The site on this viral tail completion protein poses a mixed chemical problem: a binder must cover greasy helical surfaces, satisfy backbone hydrogen bonds along a strand edge, and accommodate the charges around both. All structures and binding changes described here are predictions of a computational model, not observations.

Target sequence: MADFSEIPKDLKHFAFTLQANTETRQREVALTITRELMQRNPKKTGRSAGNWQVGVNRPKLIVQQPPDPEKVKSGEISKTAHAFVKKQLTKAISEITNSPLSGLDPVIYISNTVDYVVLLNTIRPSKQAAPGWIESSIRFGADSTKGVKLS

Starting minibinder, 67 residues: DDDDDDDDDEEELFQIIIKKIKSMGILDPSPDLIEKAKKISKKLTKRIFSIKIFHGGNPEKNVYDLN

Every substitution is in the binder, and each variant is built on and compared with the best design so far.

## Variant 1

Q: What would you expect L13F with I40T to do to binding?

A: Probably little, so neither is kept. In helix 1, F13 retains leucine's contacts with target L18 and L150 and adds T22, without predicted benefit. Position 40, in helix 2, makes no steady contact before or after.

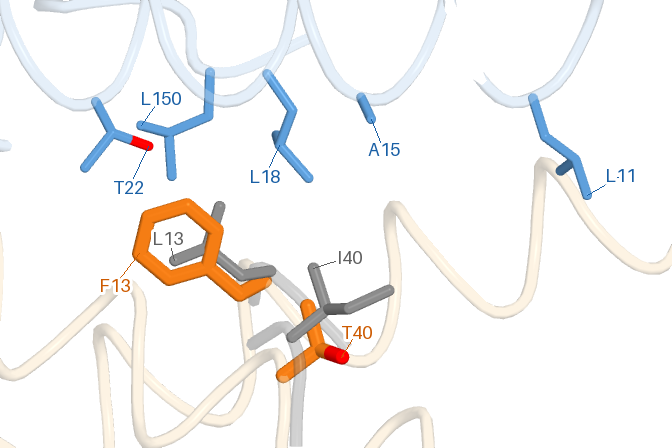
L13F and I40T near target L18, T22 and L150, with old side chains gray, new ones orange and target residues blue. Dashes in these pictures mark polar contacts in a single prediction; the text follows the consensus of the predictions, so the two can differ.

## Variant 2

Q: Is the D2F, R47K variant predicted to bind more tightly?

A: Yes, and both substitutions carry forward. In the N-terminal loop, F2 replaces an unengaged aspartate and lies against target E135, I138 and R139. In helix 2, K47 still touches target E23 but loses arginine's salt bridge to it. New nonpolar contact may outweigh that loss, though neither substitution is tested alone.

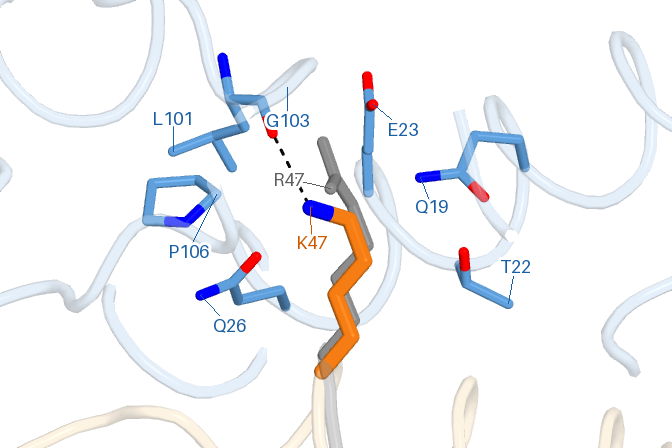
R47K beside target E23, Q26 and L101.

## Variant 3

Q: Would A37N with I40Q be expected to raise or lower binding?

A: Lower it sharply, so both are dropped. In helix 2, A37 grazes target I7, while I40 rests on target F4 and I7. The variant cannot be placed reliably. Polar amides may spoil this greasy contact or the binder's own fold.

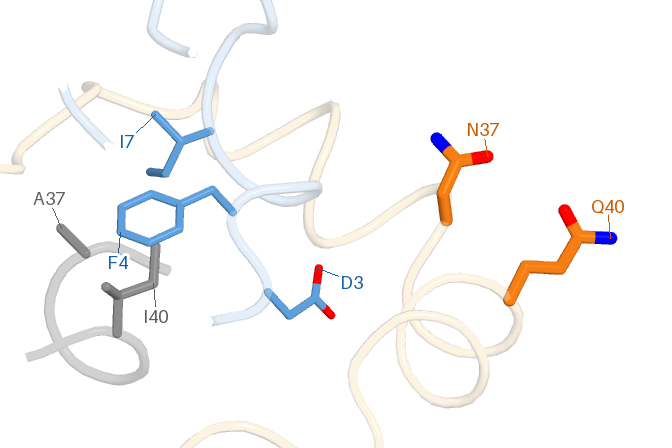
A37N and I40Q, laid onto the earlier pose, near target F4 and I7.

## Variant 4

Q: What should K20Q with I21L do to predicted binding?

A: Probably nothing, and neither stays. In helix 1, Q20 loses target L11 but holds F14, suggesting that this contact needs no positive charge. Position 21 goes from brushing target I7 to no lasting contact.

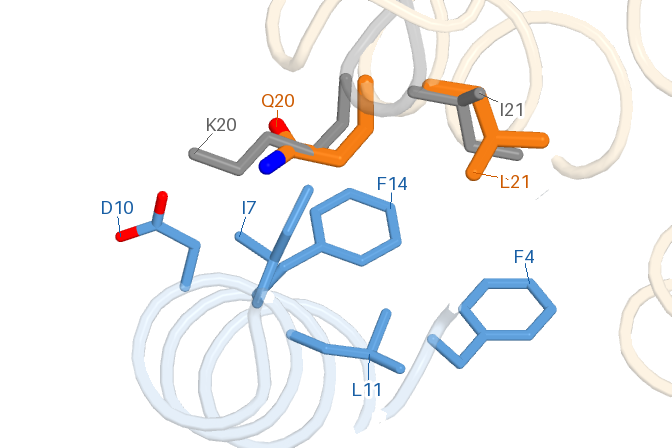
K20Q and I21L near target I7, L11 and F14.

## Variant 5

Q: Does the D9E, A37V variant bind more tightly in the model?

A: No, about as tightly, and it is set aside. Either acid at helix 1 position 9 forms a salt bridge with target R25, and V37, like alanine, only skims target I7.

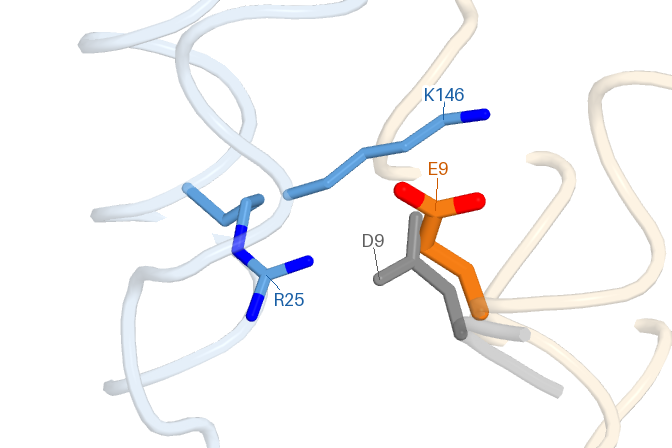
D9E beside target R25 and K146.

## Variant 6

Q: Would I16F with I48F raise or lower predicted binding?

A: Lower it greatly, so neither is kept. I16 in helix 1 meets target F14, L150 and S151, and I48 in helix 2 meets target T22, R25 and L150. With phenylalanines the binder shifts, leaving F16 on target L11 and F48 hardly reaching T22. The rings may be too bulky for the original fit.

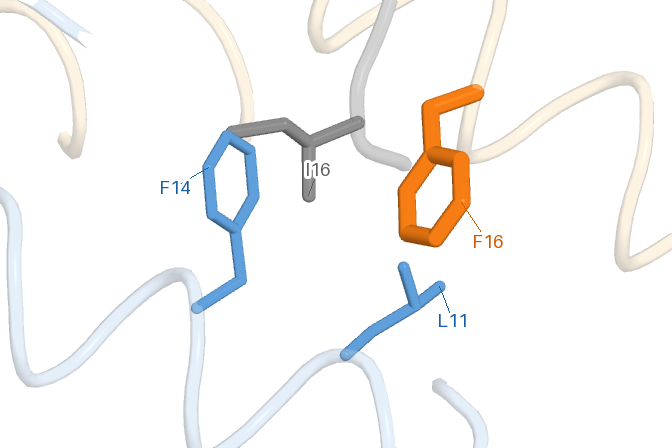
I16F near target L11 and F14, with the old binder laid onto the new pose.

## Variant 7

Q: What would you expect from L44S with K47R?

A: Probably much weaker binding, and both are discarded. In helix 2, L44 covers target L18 and T22, and K47 touches target E23. The variant has no trustworthy pose. Since the starting design accommodates R47, losing leucine's nonpolar surface is a plausible but unproven cause.

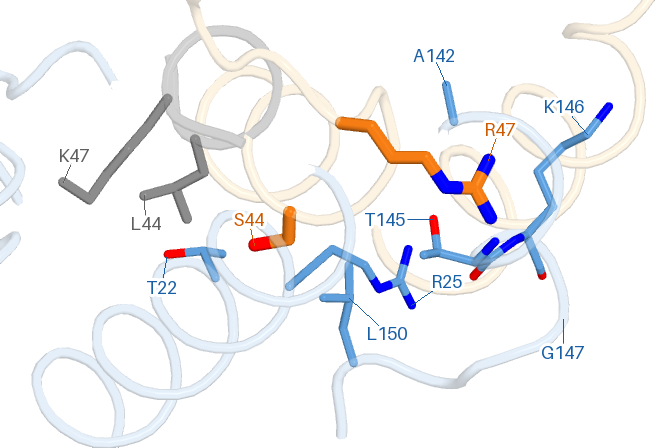
L44S and K47R, laid onto the earlier pose, with target T22, R25 and L150.

## Variant 8

Q: Is the I53V, F54L variant expected to bind more tightly?

A: Yes, and it becomes the best design so far. In strand 1, V53 keeps target I110 and I138 and trades I33 for W52. L54 loses target L61 but preserves the backbone hydrogen bonds to I110 and N112. Binder H55 also gains target W52, and binder P59 gains target T113. Together, the smaller side chains may let the strand settle better.

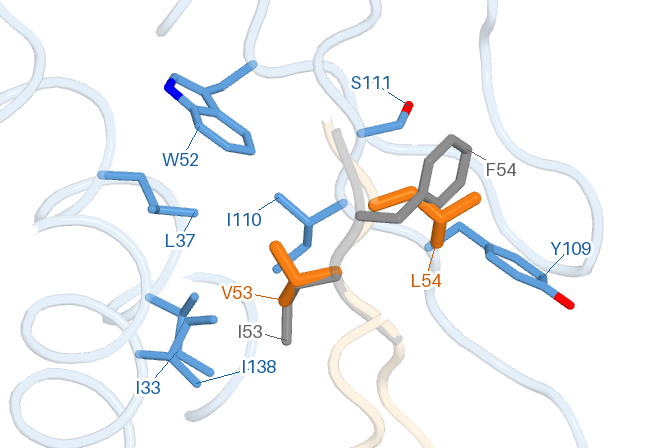
I53V and F54L among target W52, Y109, I110 and I138.

## Variant 9

Q: Would E12F with L54E be expected to raise or lower binding?

A: Lower it, most likely, so neither stays. In helix 1, F12 touches target G147 and L150 but forfeits glutamate's salt bridge to R25 and hydrogen bond to the L150 backbone. E54 retains target Y109 but stops packing against target P59 and S111. Either loss could matter.

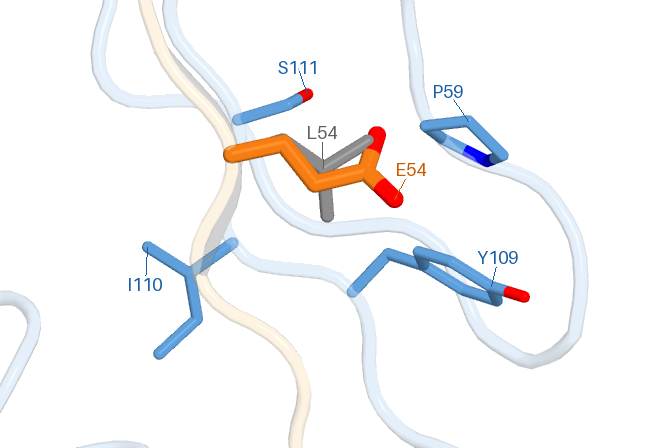
L54E beside target P59, Y109 and S111.

## Variant 10

Q: What should I51F with P59E do to predicted binding?

A: Weaken it greatly, and both are dropped. In strand 1, F51 keeps target V29 but exchanges Q26, A30 and I110 for I33, I108 and I138. Binder S50 loses its hydrogen bond to target Q26, perhaps displaced by the ring. In the binder's loop, E59 loses proline's contact with target T113.

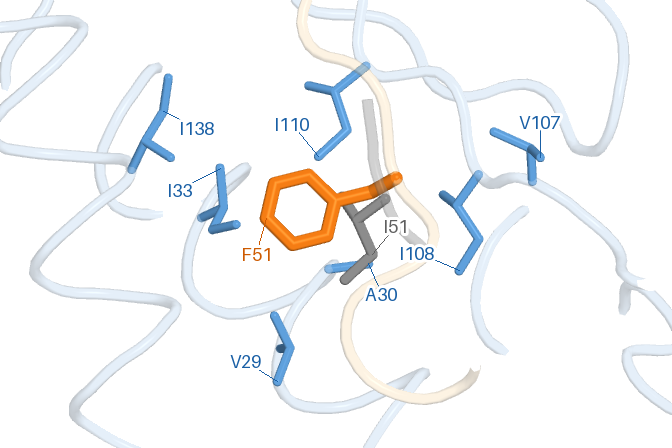
I51F among target V29, I33, I108 and I138.

## Variant 11

Q: Does the D8E, G57K variant bind more tightly in the model?

A: No, about as tightly, so it is not kept. In helix 1, E8 only grazes target K146, where aspartate has no steady partner. Loop residue K57 meets target D115 more fully than glycine does, but may be too exposed to add much.

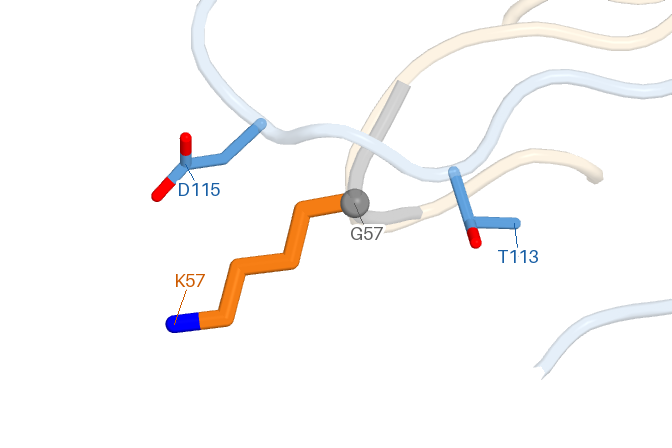
G57K near target T113 and D115.

## Variant 12

Q: Would D8K with K52L raise or lower predicted binding?

A: Likely neither, and both are set aside. K8 scarcely reaches target K146. In strand 1, L52 reproduces lysine's contacts with target V107 and Y109 and its backbone pairing with I108 and I110, so the charge seems dispensable.

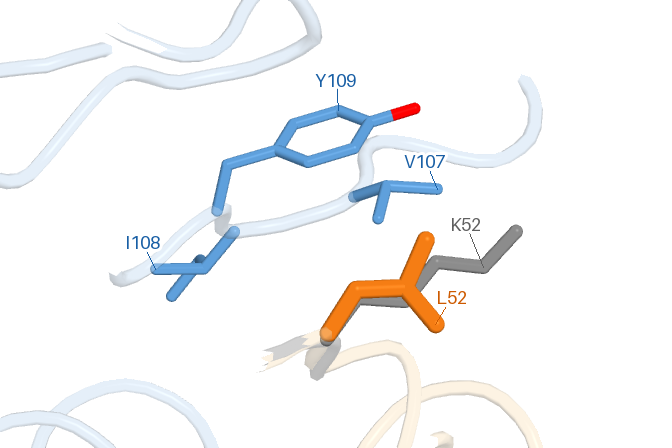
K52L beside target V107, I108 and Y109.

## Variant 13

Q: What would you expect K20L with P59A to do to binding?

A: Probably weaken it, so neither stays. L20 still touches target F14, but binder I17 no longer does. A59 loses target T113 and may loosen a loop that proline stiffens. The two effects cannot be separated.

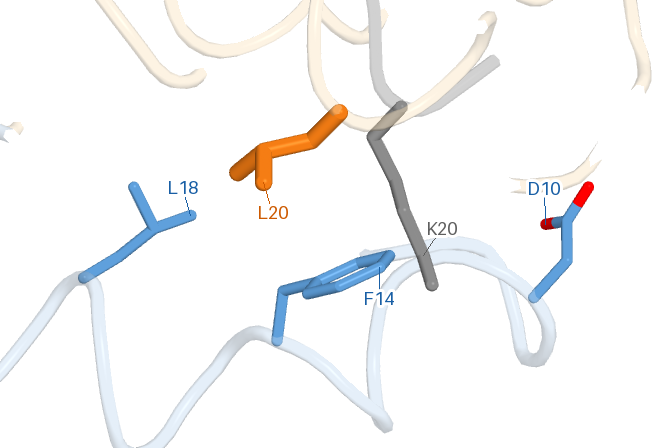
K20L near target D10, F14 and L18.

## Variant 14

Q: Is the K52E, Y64R variant predicted to bind more tightly?

A: No, less tightly, and it is dropped. E52 preserves lysine's strand contacts. In strand 2, R64 gives up tyrosine's hold on target E135 and I138, and the binder shifts. Losing the aromatic cover may contribute, as may the charge reversal at position 52.

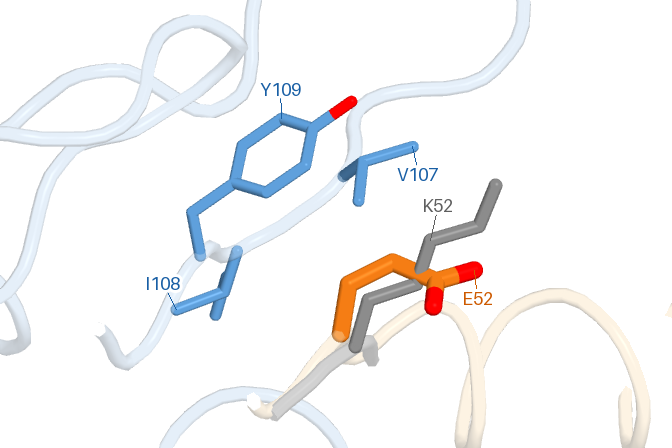
K52E beside target V107, I108 and Y109.

## Variant 15

Q: Would H55Q with L66I be expected to raise or lower binding?

A: Lower it, most likely, so neither is kept. In strand 1, H55 nestles among target W52, V117, V118 and I134, whereas glutamine reaches only V118. Near the C-terminus, I66 loses leucine's contacts with target I33 and I138. Shape may matter at both positions.

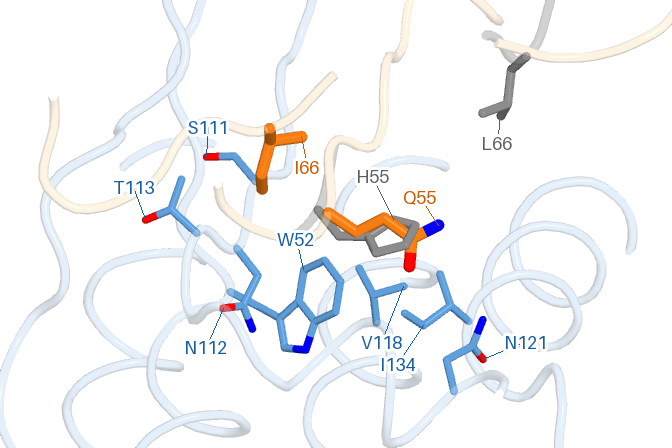
H55Q and L66I with target W52, V118 and I134.

## Variant 16

Q: What should D9I with I51L do to predicted binding?

A: Probably nothing, and neither carries forward. Binder positions 9 and 12 both lose their salt bridges to target R25, suggesting that these are not essential. L51 keeps target V29 and A30 and swaps Q26 and I110 for I108, apparently an adequate aliphatic fit.

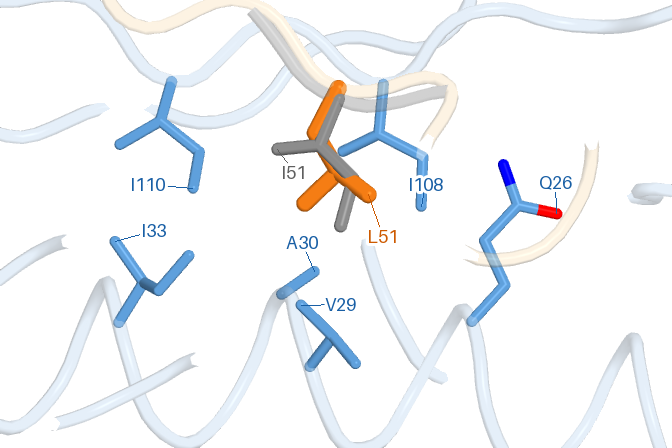
I51L among target V29, A30, I108 and I110.

## Variant 17

Q: Does the I16S, K52Y variant bind more tightly in the model?

A: No, far less tightly, and it is discarded. S16 hydrogen-bonds to target S151 but abandons isoleucine's packing against F14, L18 and L150. Y52 keeps lysine's contacts. Uncovering the greasy patch is a plausible cause, though neither substitution is isolated.

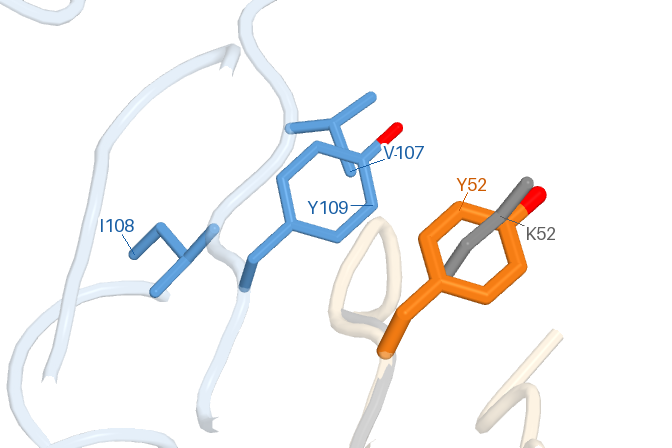
K52Y beside target V107, I108 and Y109.

## Variant 18

Q: Would I16V with L54E raise or lower predicted binding?

A: Lower it, so neither stays. The shorter V16 holds target F14 and S151 but misses L18 and L150. E54 again keeps its backbone pairing while losing target P59 and S111. Thinner nonpolar contact at either position could be responsible.

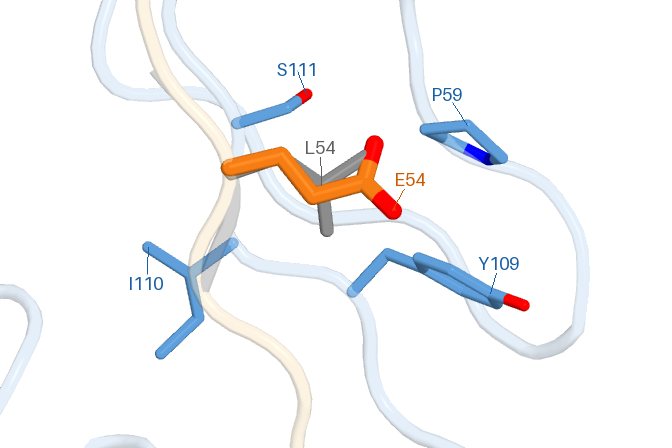
L54E beside target P59, Y109 and S111.

## Variant 19

Q: What would you expect S50N with G57K to do to binding?

A: Probably little, and neither is kept. In the loop before strand 1, N50 retains serine's hydrogen bonds, adds one to the target D105 backbone and touches target V107. K57 again meets target D115. The cost of shedding water may offset these polar gains.

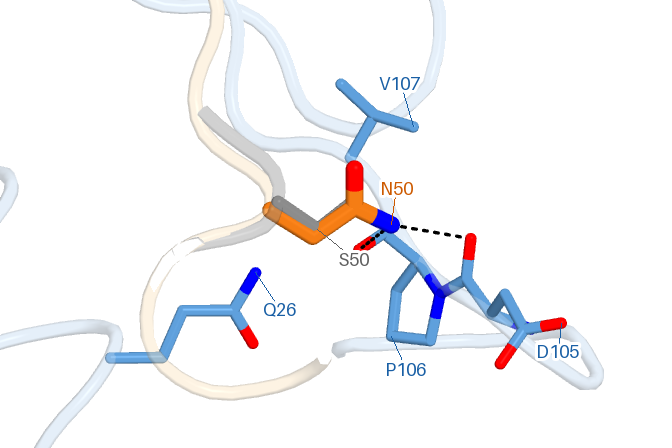
S50N near target Q26, D105, P106 and V107.

## What the target wants

The best design overall is variant 8, which carries D2F, R47K, I53V and F54L and is predicted to bind better than the start.

Final sequence: DFDDDDDDDEEELFQIIIKKIKSMGILDPSPDLIEKAKKISKKLTKKIFSIKVLHGGNPEKNVYDLN

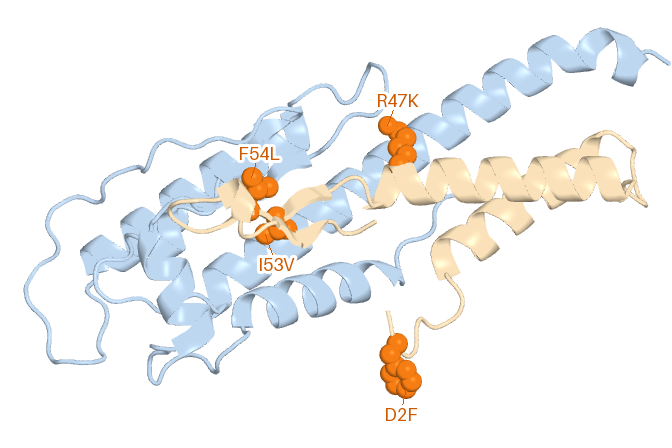
The final complex, with the target pale blue, the binder pale orange and side chains that differ from the start as orange spheres.

The predictions favor a binder whose residues 50 to 56 pair with the target backbone at I108, I110 and N112. Along this stretch they favor isoleucine or leucine at 51, valine at 53 together with leucine at 54, and histidine at 55, while 52 accepts lysine or leucine. Binder P59, Y64 and L66 supply flanking contacts that appear worth preserving.

On the binder's helices, the predictions favor aliphatic I16, L44 and I48 over the patch formed by target F14, L18, T22 and L150, with nonpolar residues at binder positions 37 and 40. F2 and K47 are favored as a pair, although F2 makes no steady contact in the final model.

Extra polar contacts at the rim bring no clear predicted gain. The changes to avoid are phenylalanine at 16, 48 or 51, smaller or polar side chains at 16 and 44, and glutamate at 54. Each of these preferences is inferred from paired substitutions.